Client: A phenylalanine on a loop of my target, a DUF4183 domain-containing protein from Paenibacillaceae, has side chains from a 94-residue minibinder gathered around it.

The target is: MSGHICRSDEKITYVTNDFLPQVIRPANIVPVVINLNSASNAFGIIFEPTTDTITIIKTAIYLTQFSIQISTISSPPPANPTSLLTFELLQNGETIIPSQTSFHSNHLDTAYVTSTLLPQLFHKGDKIQMVLSSPNPIPADTLLQIDFASITIFDIDL

The starting binder is: GINYKKFVKEARKAVKKMKGVKVEATEKEIIKGEKLYQYVELIVSLPSGKKLFFELYWQETQEDFVLMDQEKQNYLIESIKELLKVLNWKIKQA

Predicted starting complex, target first:
């Protein structure tokens, strides 16, 4: 009986950006890494804050989901642009296609973007990053503010 | 992208030359969660005696800066010219 207790709190990692809003000029983008600063680490994962990277140290199947609150801002104000924004996870620099979550922004609107819950096999040594990309050009004077960002990674290895 | 040390050195020189105000620039660091943030605290003293406070944060992965004012408004800073433009605008409004 004792020794079979599974500590579920050791399987969940929650990594956030909860201090400095990230300000981006999307027109300058070659995939922009989304900044993160705080982690409630679980076993099998290390957060590397200088590169905003999650390093997998235990090969397993993980459930992942990200959430981002964004605003579009300008300095000076743009004409009312609508831009397609795409957020995604990278595994060793390569897009995890099912993680792609896109929306059309309005000037000065706040938007909330949440990915689907995605099962993914990660191998020891894998580098995971959340990035902003865009399939279409965005006006050069458009600015984007990431008000906060989070990623949840749950080890479901049975 | 911007070189942090070179930019901060040039920024400190540039803000000292601003007319009609005195600017004190102090390099600082703070740890929030797991991340070390580098920033420059800017204190602008107006002739009236009023002081304005700004924090110029380094965005390491983008190699640029965010200037935060007292009202928590954020401005992307990609050059000394932009820094001075924003500071002068905020001074004029004060």
């Amino acid at each position: 009986m004792s020794g079979h207790i599974c500590r579920s709190d050791e399987k969940i990692t929650y990594v956030t950006n909860d201090f400095l809003p990230q300000v981006i000029r999307p027109a300058n983008i070659v995939p922009v890494v989304i900044n993160l600063n705080s982690a409630s680490n679980a076993f099998g994962i290390i957060f590397e804050p200088t590169t905003d990277t999650i390093t997998i140290i235990k090969t397993a199947i993980y459930l992942t989901q990200f959430s981002i609150q964004i605003s579009t801002i300008s300095s000076p104000p743009p004409a009312n642009p609508t831009s397609l924004l795409t957020f995604e996870l990278l595994q060793n620099g390569e897009t995890i296609i099912p993680s792609q979550t896109s929306f059309h922004s309005n000037h000065l609107d706040t938007a909330y973007v949440t990915s689907t819950l995605l099962p993914q096999l990660f191998h020891k040594g894998d580098k995971i990053q959340m990035v902003l990309s865009s399939p279409n050009p965005i006006p050069a004077d458009t600015l984007l503010q990431i008000d906060f960002a989070s990623i949840t990674i749950f080890d479901i290895d049975l | 992208g911007i070189n942090y040390k070179k930019f901060v050195k040039e920024a400190r020189k540039a803000v000292k030359k601003m007319k009609g105000v005195k600017v004190e620039a102090t390099e600082k660091e703070i740890i929030k969660g797991e991340k070390l943030y580098q920033y420059v605290e800017l204190i602008v003293s107006l002739p009236s005696g009023k002081k304005l406070f700004f924090e110029l944060y380094w965005q390491e992965t983008q190699e640029d800066f965010v200037l935060m004012d007292q009202e928590k408004q954020n401005y992307l800073i990609e050059s000394i010219k932009e820094l001075l433009k924003v500071l002068n605008w905020k001074i004029k409004q004060a």

Consultant: That is target F19, which meets binder I30, K32, Y37 and Y57. Nearby, the binder's backbone hydrogen-bonds to target N37. All structures here, and all verdicts on whether a mutation strengthens, weakens or maintains binding, come from computation rather than measurement.

Client: What happens with K35A and E78F? Binder K35 forms a salt bridge with target D52, bonds to the L36 and N37 backbones and lies against N37 and P49. Binder E78 pairs with target R25 and hydrogen-bonds to N28.

Consultant: Predicted affinity falls sharply. Alanine keeps only the N37 contacts, and phenylalanine merely grazes R25. A new bond from binder E34 to the target's A39 backbone does not compensate. Losing polar contacts at both sites probably matters, but the cost cannot be divided between them.

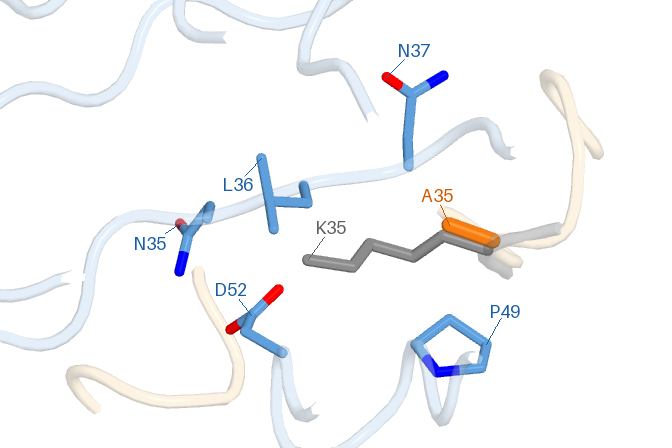
K35A is shown with the old side chain gray, the new one orange, and target residues including L36, N37, P49 and D52 blue. In every panel, a dashed line is a polar contact in that particular model; the discussion ignores those that don't recur across predictions.

Client: And G33Y with E34L? In this binder loop, G33 only brushes target N37 and S38, while E34 pairs backbones with N37 and rests on F47 and P49.

Consultant: This mutant is predicted to impair binding severely, and it has no reliable placement on the target. The loop may need glycine's flexibility or a polar residue at 34.

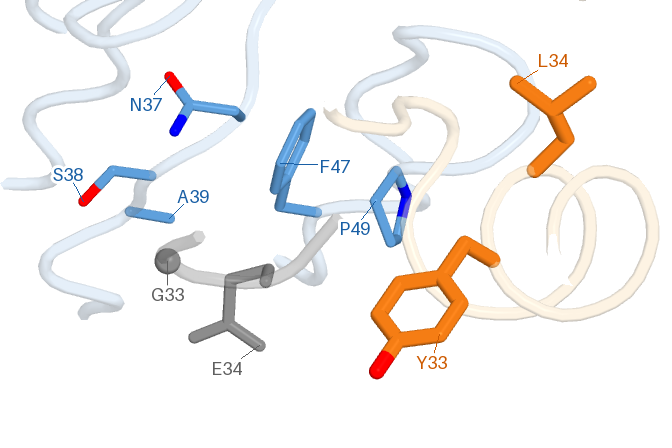
G33Y and E34L are overlaid on the earlier design's pose, beside target N37, S38, F47 and P49.

Client: Suppose E34D shortens that glutamate, while P47K replaces a binder loop proline that has no lasting target contact.

Consultant: The pair is predicted to be neutral, so the parent sequence stays. D34 keeps target N37 and F47, loses P49 and bonds to the A39 backbone. The new lysine finds no steady partner. A shorter polar residue seems acceptable at 34.

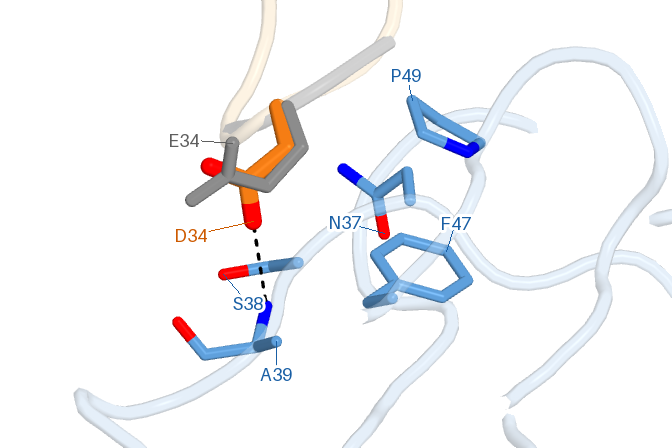
E34D is shown with target N37, A39, F47 and P49.

Client: What about Y37L alone? This tyrosine, on the binder's second strand, sits against target F19, L20 and N37.

Consultant: It is predicted to be deleterious. Leucine still touches F19 and L20, but not N37. Binder I30 and Y57 also lose F19, and K32 loses its backbone bond to N37, suggesting that the large ring helps seat its neighbours.

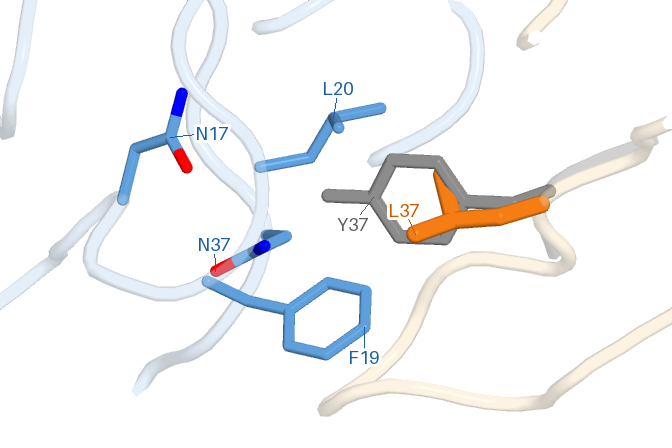
Y37L is shown with target N17, F19, L20 and N37.

Client: How do K35G and Y37I fare, replacing both the lysine that reaches target D52 and the tyrosine on F19?

Consultant: Computed affinity drops steeply, and no dependable complex emerges. Glycine could loosen the strand, and isoleucine may share leucine's inability to fill in for the ring. Either could be responsible.

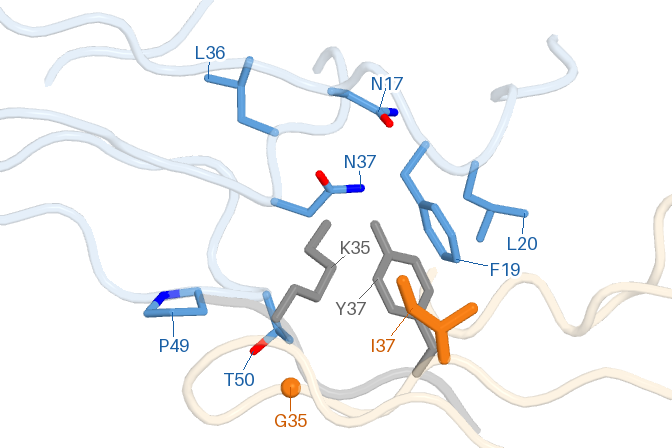
K35G and Y37I appear beside target F19, L20, N37 and P49.

Client: Consider Q59L with L76Q. Binder Q59, on the third strand, bonds to the target's V23 backbone. Binder L76, on the fifth, nestles against V23, R25 and L143.

Consultant: Together they are predicted to be strongly deleterious, leaving the binder's position uncertain. Leucine's side chain cannot hydrogen-bond, and glutamine is less suited to hydrophobic packing, so both plausibly mismatch the surface around V23.

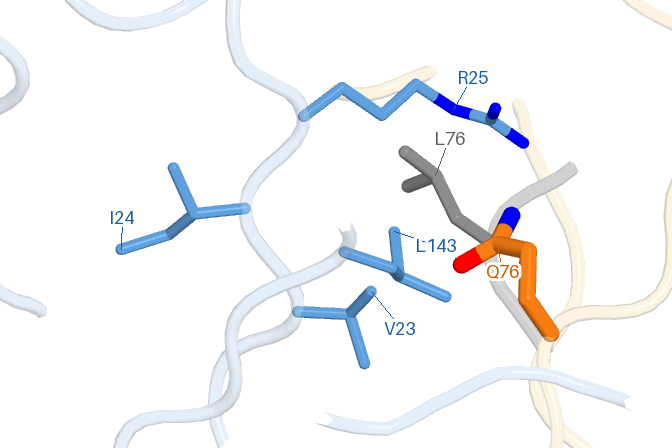
L76Q is shown with target V23, I24, R25 and L143.

Client: What does Q62R do? That binder loop glutamine hydrogen-bonds to target Q22 and the V23 backbone.

Consultant: By itself it is predicted to impair binding greatly. Arginine loses those bonds and only skims target V23, I24 and R25, while binder Q59 also loses its bond to V23. Glutamine's length and amide probably fit closely here, and a positive charge near R25 may add to the cost.

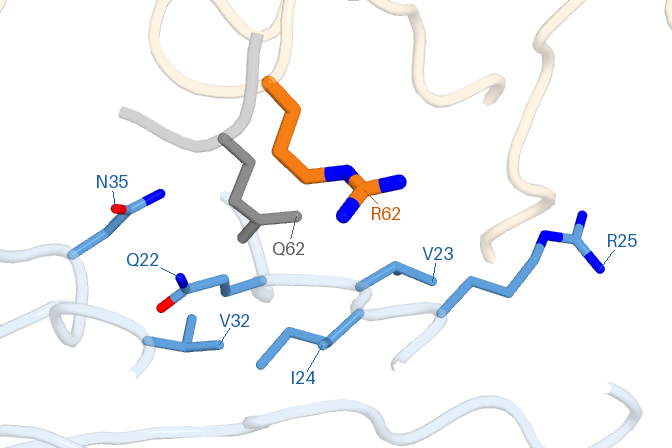
Q62R appears with target Q22, V23, I24 and R25.

Client: And Y57V with E78S? Binder Y57, on the third strand, covers target F19 and L20, and E78 is the partner of R25 and N28.

Consultant: Predicted affinity falls a long way. Valine retains only L20, and serine hardly reaches R25, although binder M68 now meets target P21. Both mutants lacking E78 fare badly, which hints that its salt bridge matters, but neither isolates it. The missing ring may count too.

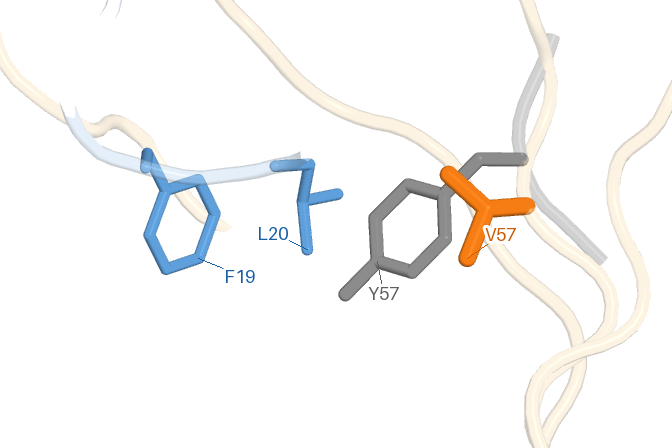
Y57V is shown beside target F19 and L20.

Client: What of K32R, on the binder's first strand? The lysine leans on target F19, and its backbone bonds to N37.

Consultant: Predicted binding is essentially unchanged, and the starting design remains the parent sequence. Arginine makes the same contacts, presumably because it offers the same backbone and a similarly long side chain.

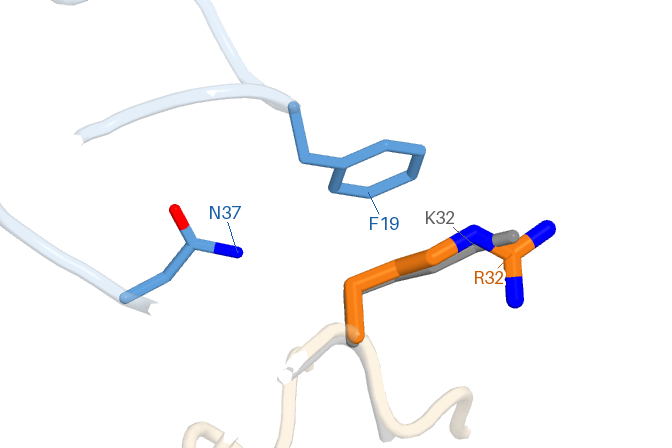
K32R is shown with target F19 and N37.

Client: Take E34Q with N74V. Binder E34 contacts target N37, F47 and P49, and binder N74, on the fifth strand, hydrogen-bonds to target Q145.

Consultant: This mutant is predicted to improve binding and becomes the parent sequence. Q34 keeps N37 and P49, trades F47 for S38 and bonds to the A39 backbone. V74 settles against target P21, V23 and Q145. Elsewhere, binder I30 loses F19 and L76 loses L143. Valine's hydrophobic packing is an attractive explanation, since the A39 bond also appears in mutants that bring no gain, but neither mutation is seen alone.

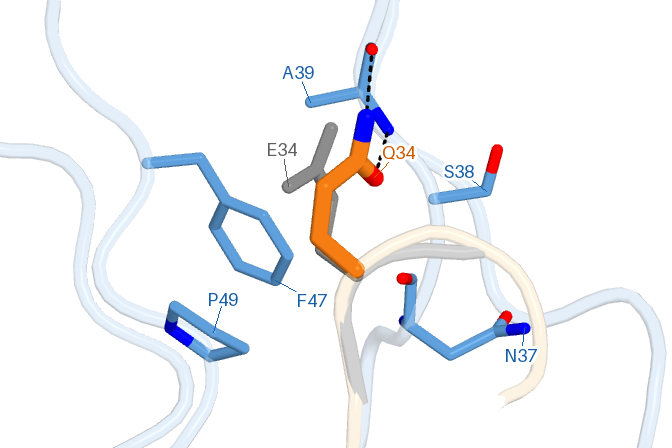
E34Q appears with target N37, S38, A39, F47 and P49.

Client: On that parent, what about K35Q and Y57F? These alter the lysine paired with target D52 and the tyrosine over F19 and L20.

Consultant: The predicted effect is neutral, and neither is carried forward. Q35 lacks the salt bridge, but bonds to the target backbone at L36, N37 and P49 and keeps its packing. F57 still covers F19 and L20. The charge at 35 and hydroxyl at 57 look dispensable, at least together, when a long polar side chain and a ring remain.

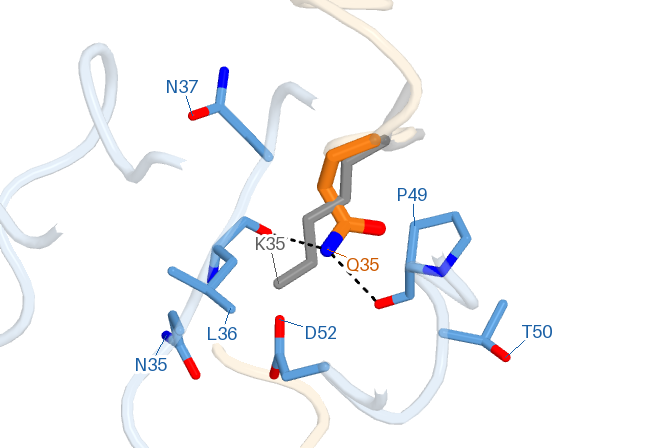
K35Q is shown with target L36, N37, P49 and D52.

Client: How about M68R? This methionine, on the binder's fourth strand, lies just within reach of target F19, L20 and P21.

Consultant: Modelled affinity holds about level, so methionine stays. Arginine bonds to the F19 backbone, and binder E78 gains packing against target R25. The new bond may only repay the cost of taking arginine partly out of water.

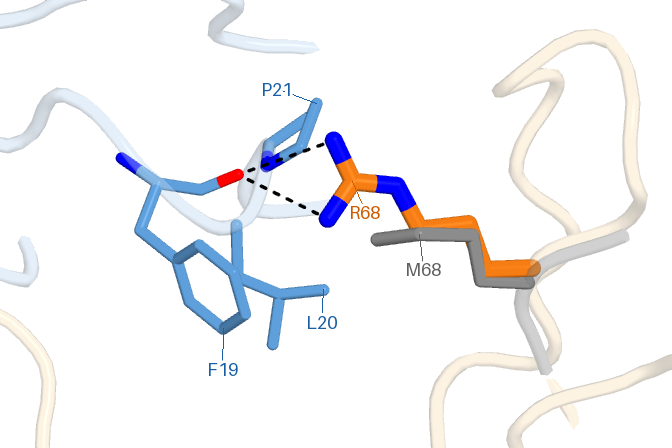
M68R appears beside target F19, L20 and P21.

Client: And E60Q, at a binder loop glutamate that makes only glancing contact with target T50?

Consultant: Predicted affinity rises, and E60Q joins the parent sequence. Glutamine touches T50 just as lightly, while binder Q62 gains packing against target I29. The contacts at 60 do not explain the gain, though removing the charge might help the loop settle.

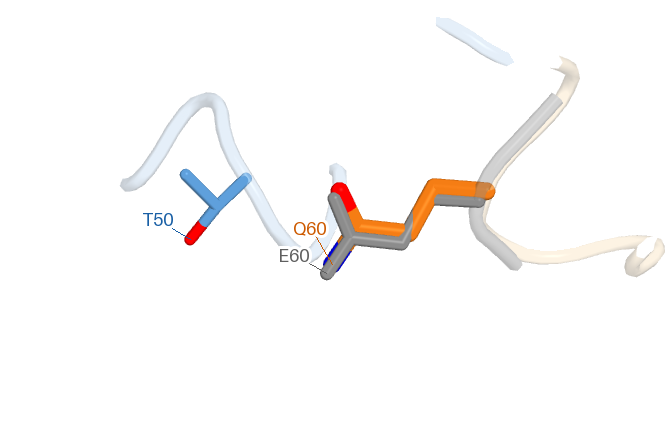
E60Q is shown near target T50.

Client: What follows from Y37R with V74L? Binder Y37 rests on target F19, L20 and N37. Binder V74 meets P21, V23 and Q145, and its backbone bonds to target S74.

Consultant: The combination is predicted to impair binding. R37 keeps F19 and L20 but loses N37, and binder K35 loses its backbone pairing with N37. L74 retains only P21 and V23. The disturbance at N37 echoes Y37L and may reflect the missing tyrosine, although the bulkier leucine could contribute.

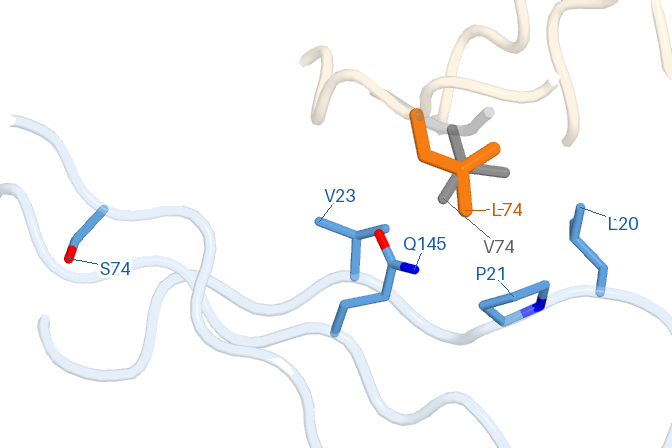
V74L is shown with target P21, V23, S74 and Q145.

Client: What about V66R and V74R? Binder V66, on the fourth strand, touches target V23, as does V74 alongside P21 and Q145.

Consultant: A large loss of affinity is predicted, with no trustworthy bound arrangement. Long, charged side chains probably cannot fit the hydrophobic patch that the valines occupy, though their separate effects are unknown.

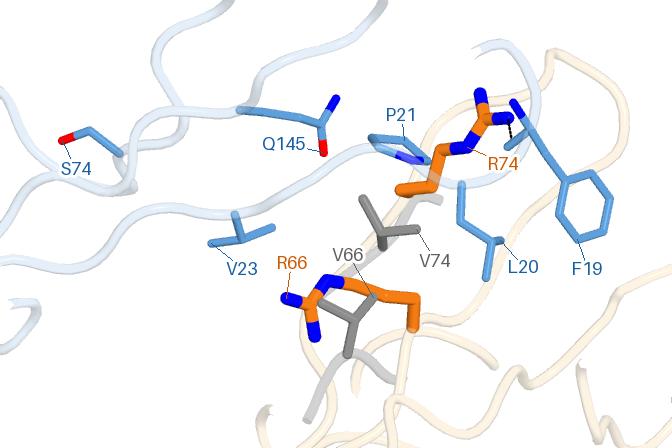
V66R and V74R appear with target P21, V23, S74 and Q145.

Client: Which design comes out best overall?

Consultant: The one carrying E34Q, E60Q and N74V. It is predicted to bind far better than the start, with a confidently modelled interface.

Its sequence is: GINYKKFVKEARKAVKKMKGVKVEATEKEIIKGQKLYQYVELIVSLPSGKKLFFELYWQQTQEDFVLMDQEKQVYLIESIKELLKVLNWKIKQA

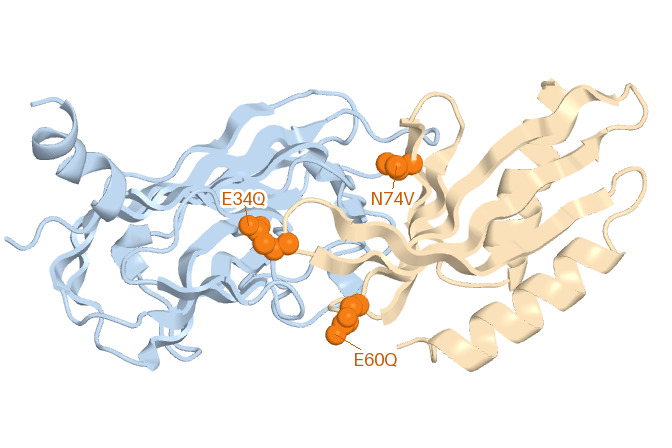
The whole final complex shows the target in pale blue, the binder in pale orange and the side chains that differ from the start as orange spheres.

Client: So what does this target want from a binder?

Consultant: The predictions favor aromatic rings over target F19 and L20, with tyrosine at binder position 37 and tyrosine or phenylalanine at 57. Around target P21 and V23, they favor modest hydrophobic residues, as in binder V66, V74 and L76. Backbone pairing with target N37 goes with a long side chain at 32, glycine at 33, a polar residue at 34 and lysine or glutamine at 35. Binder Q59 and Q62 supply amides for the V23 backbone, neutral glutamine is preferred to glutamate at 60, and E78 complements target R25.

They argue against arginine at 62 or at 66 and 74 together, against removing the rings, and against cutting back the side chain at 35. The evidence is most direct at 37, 60 and 62, where single mutations shift predicted binding. Most other preferences are inferred from pairs.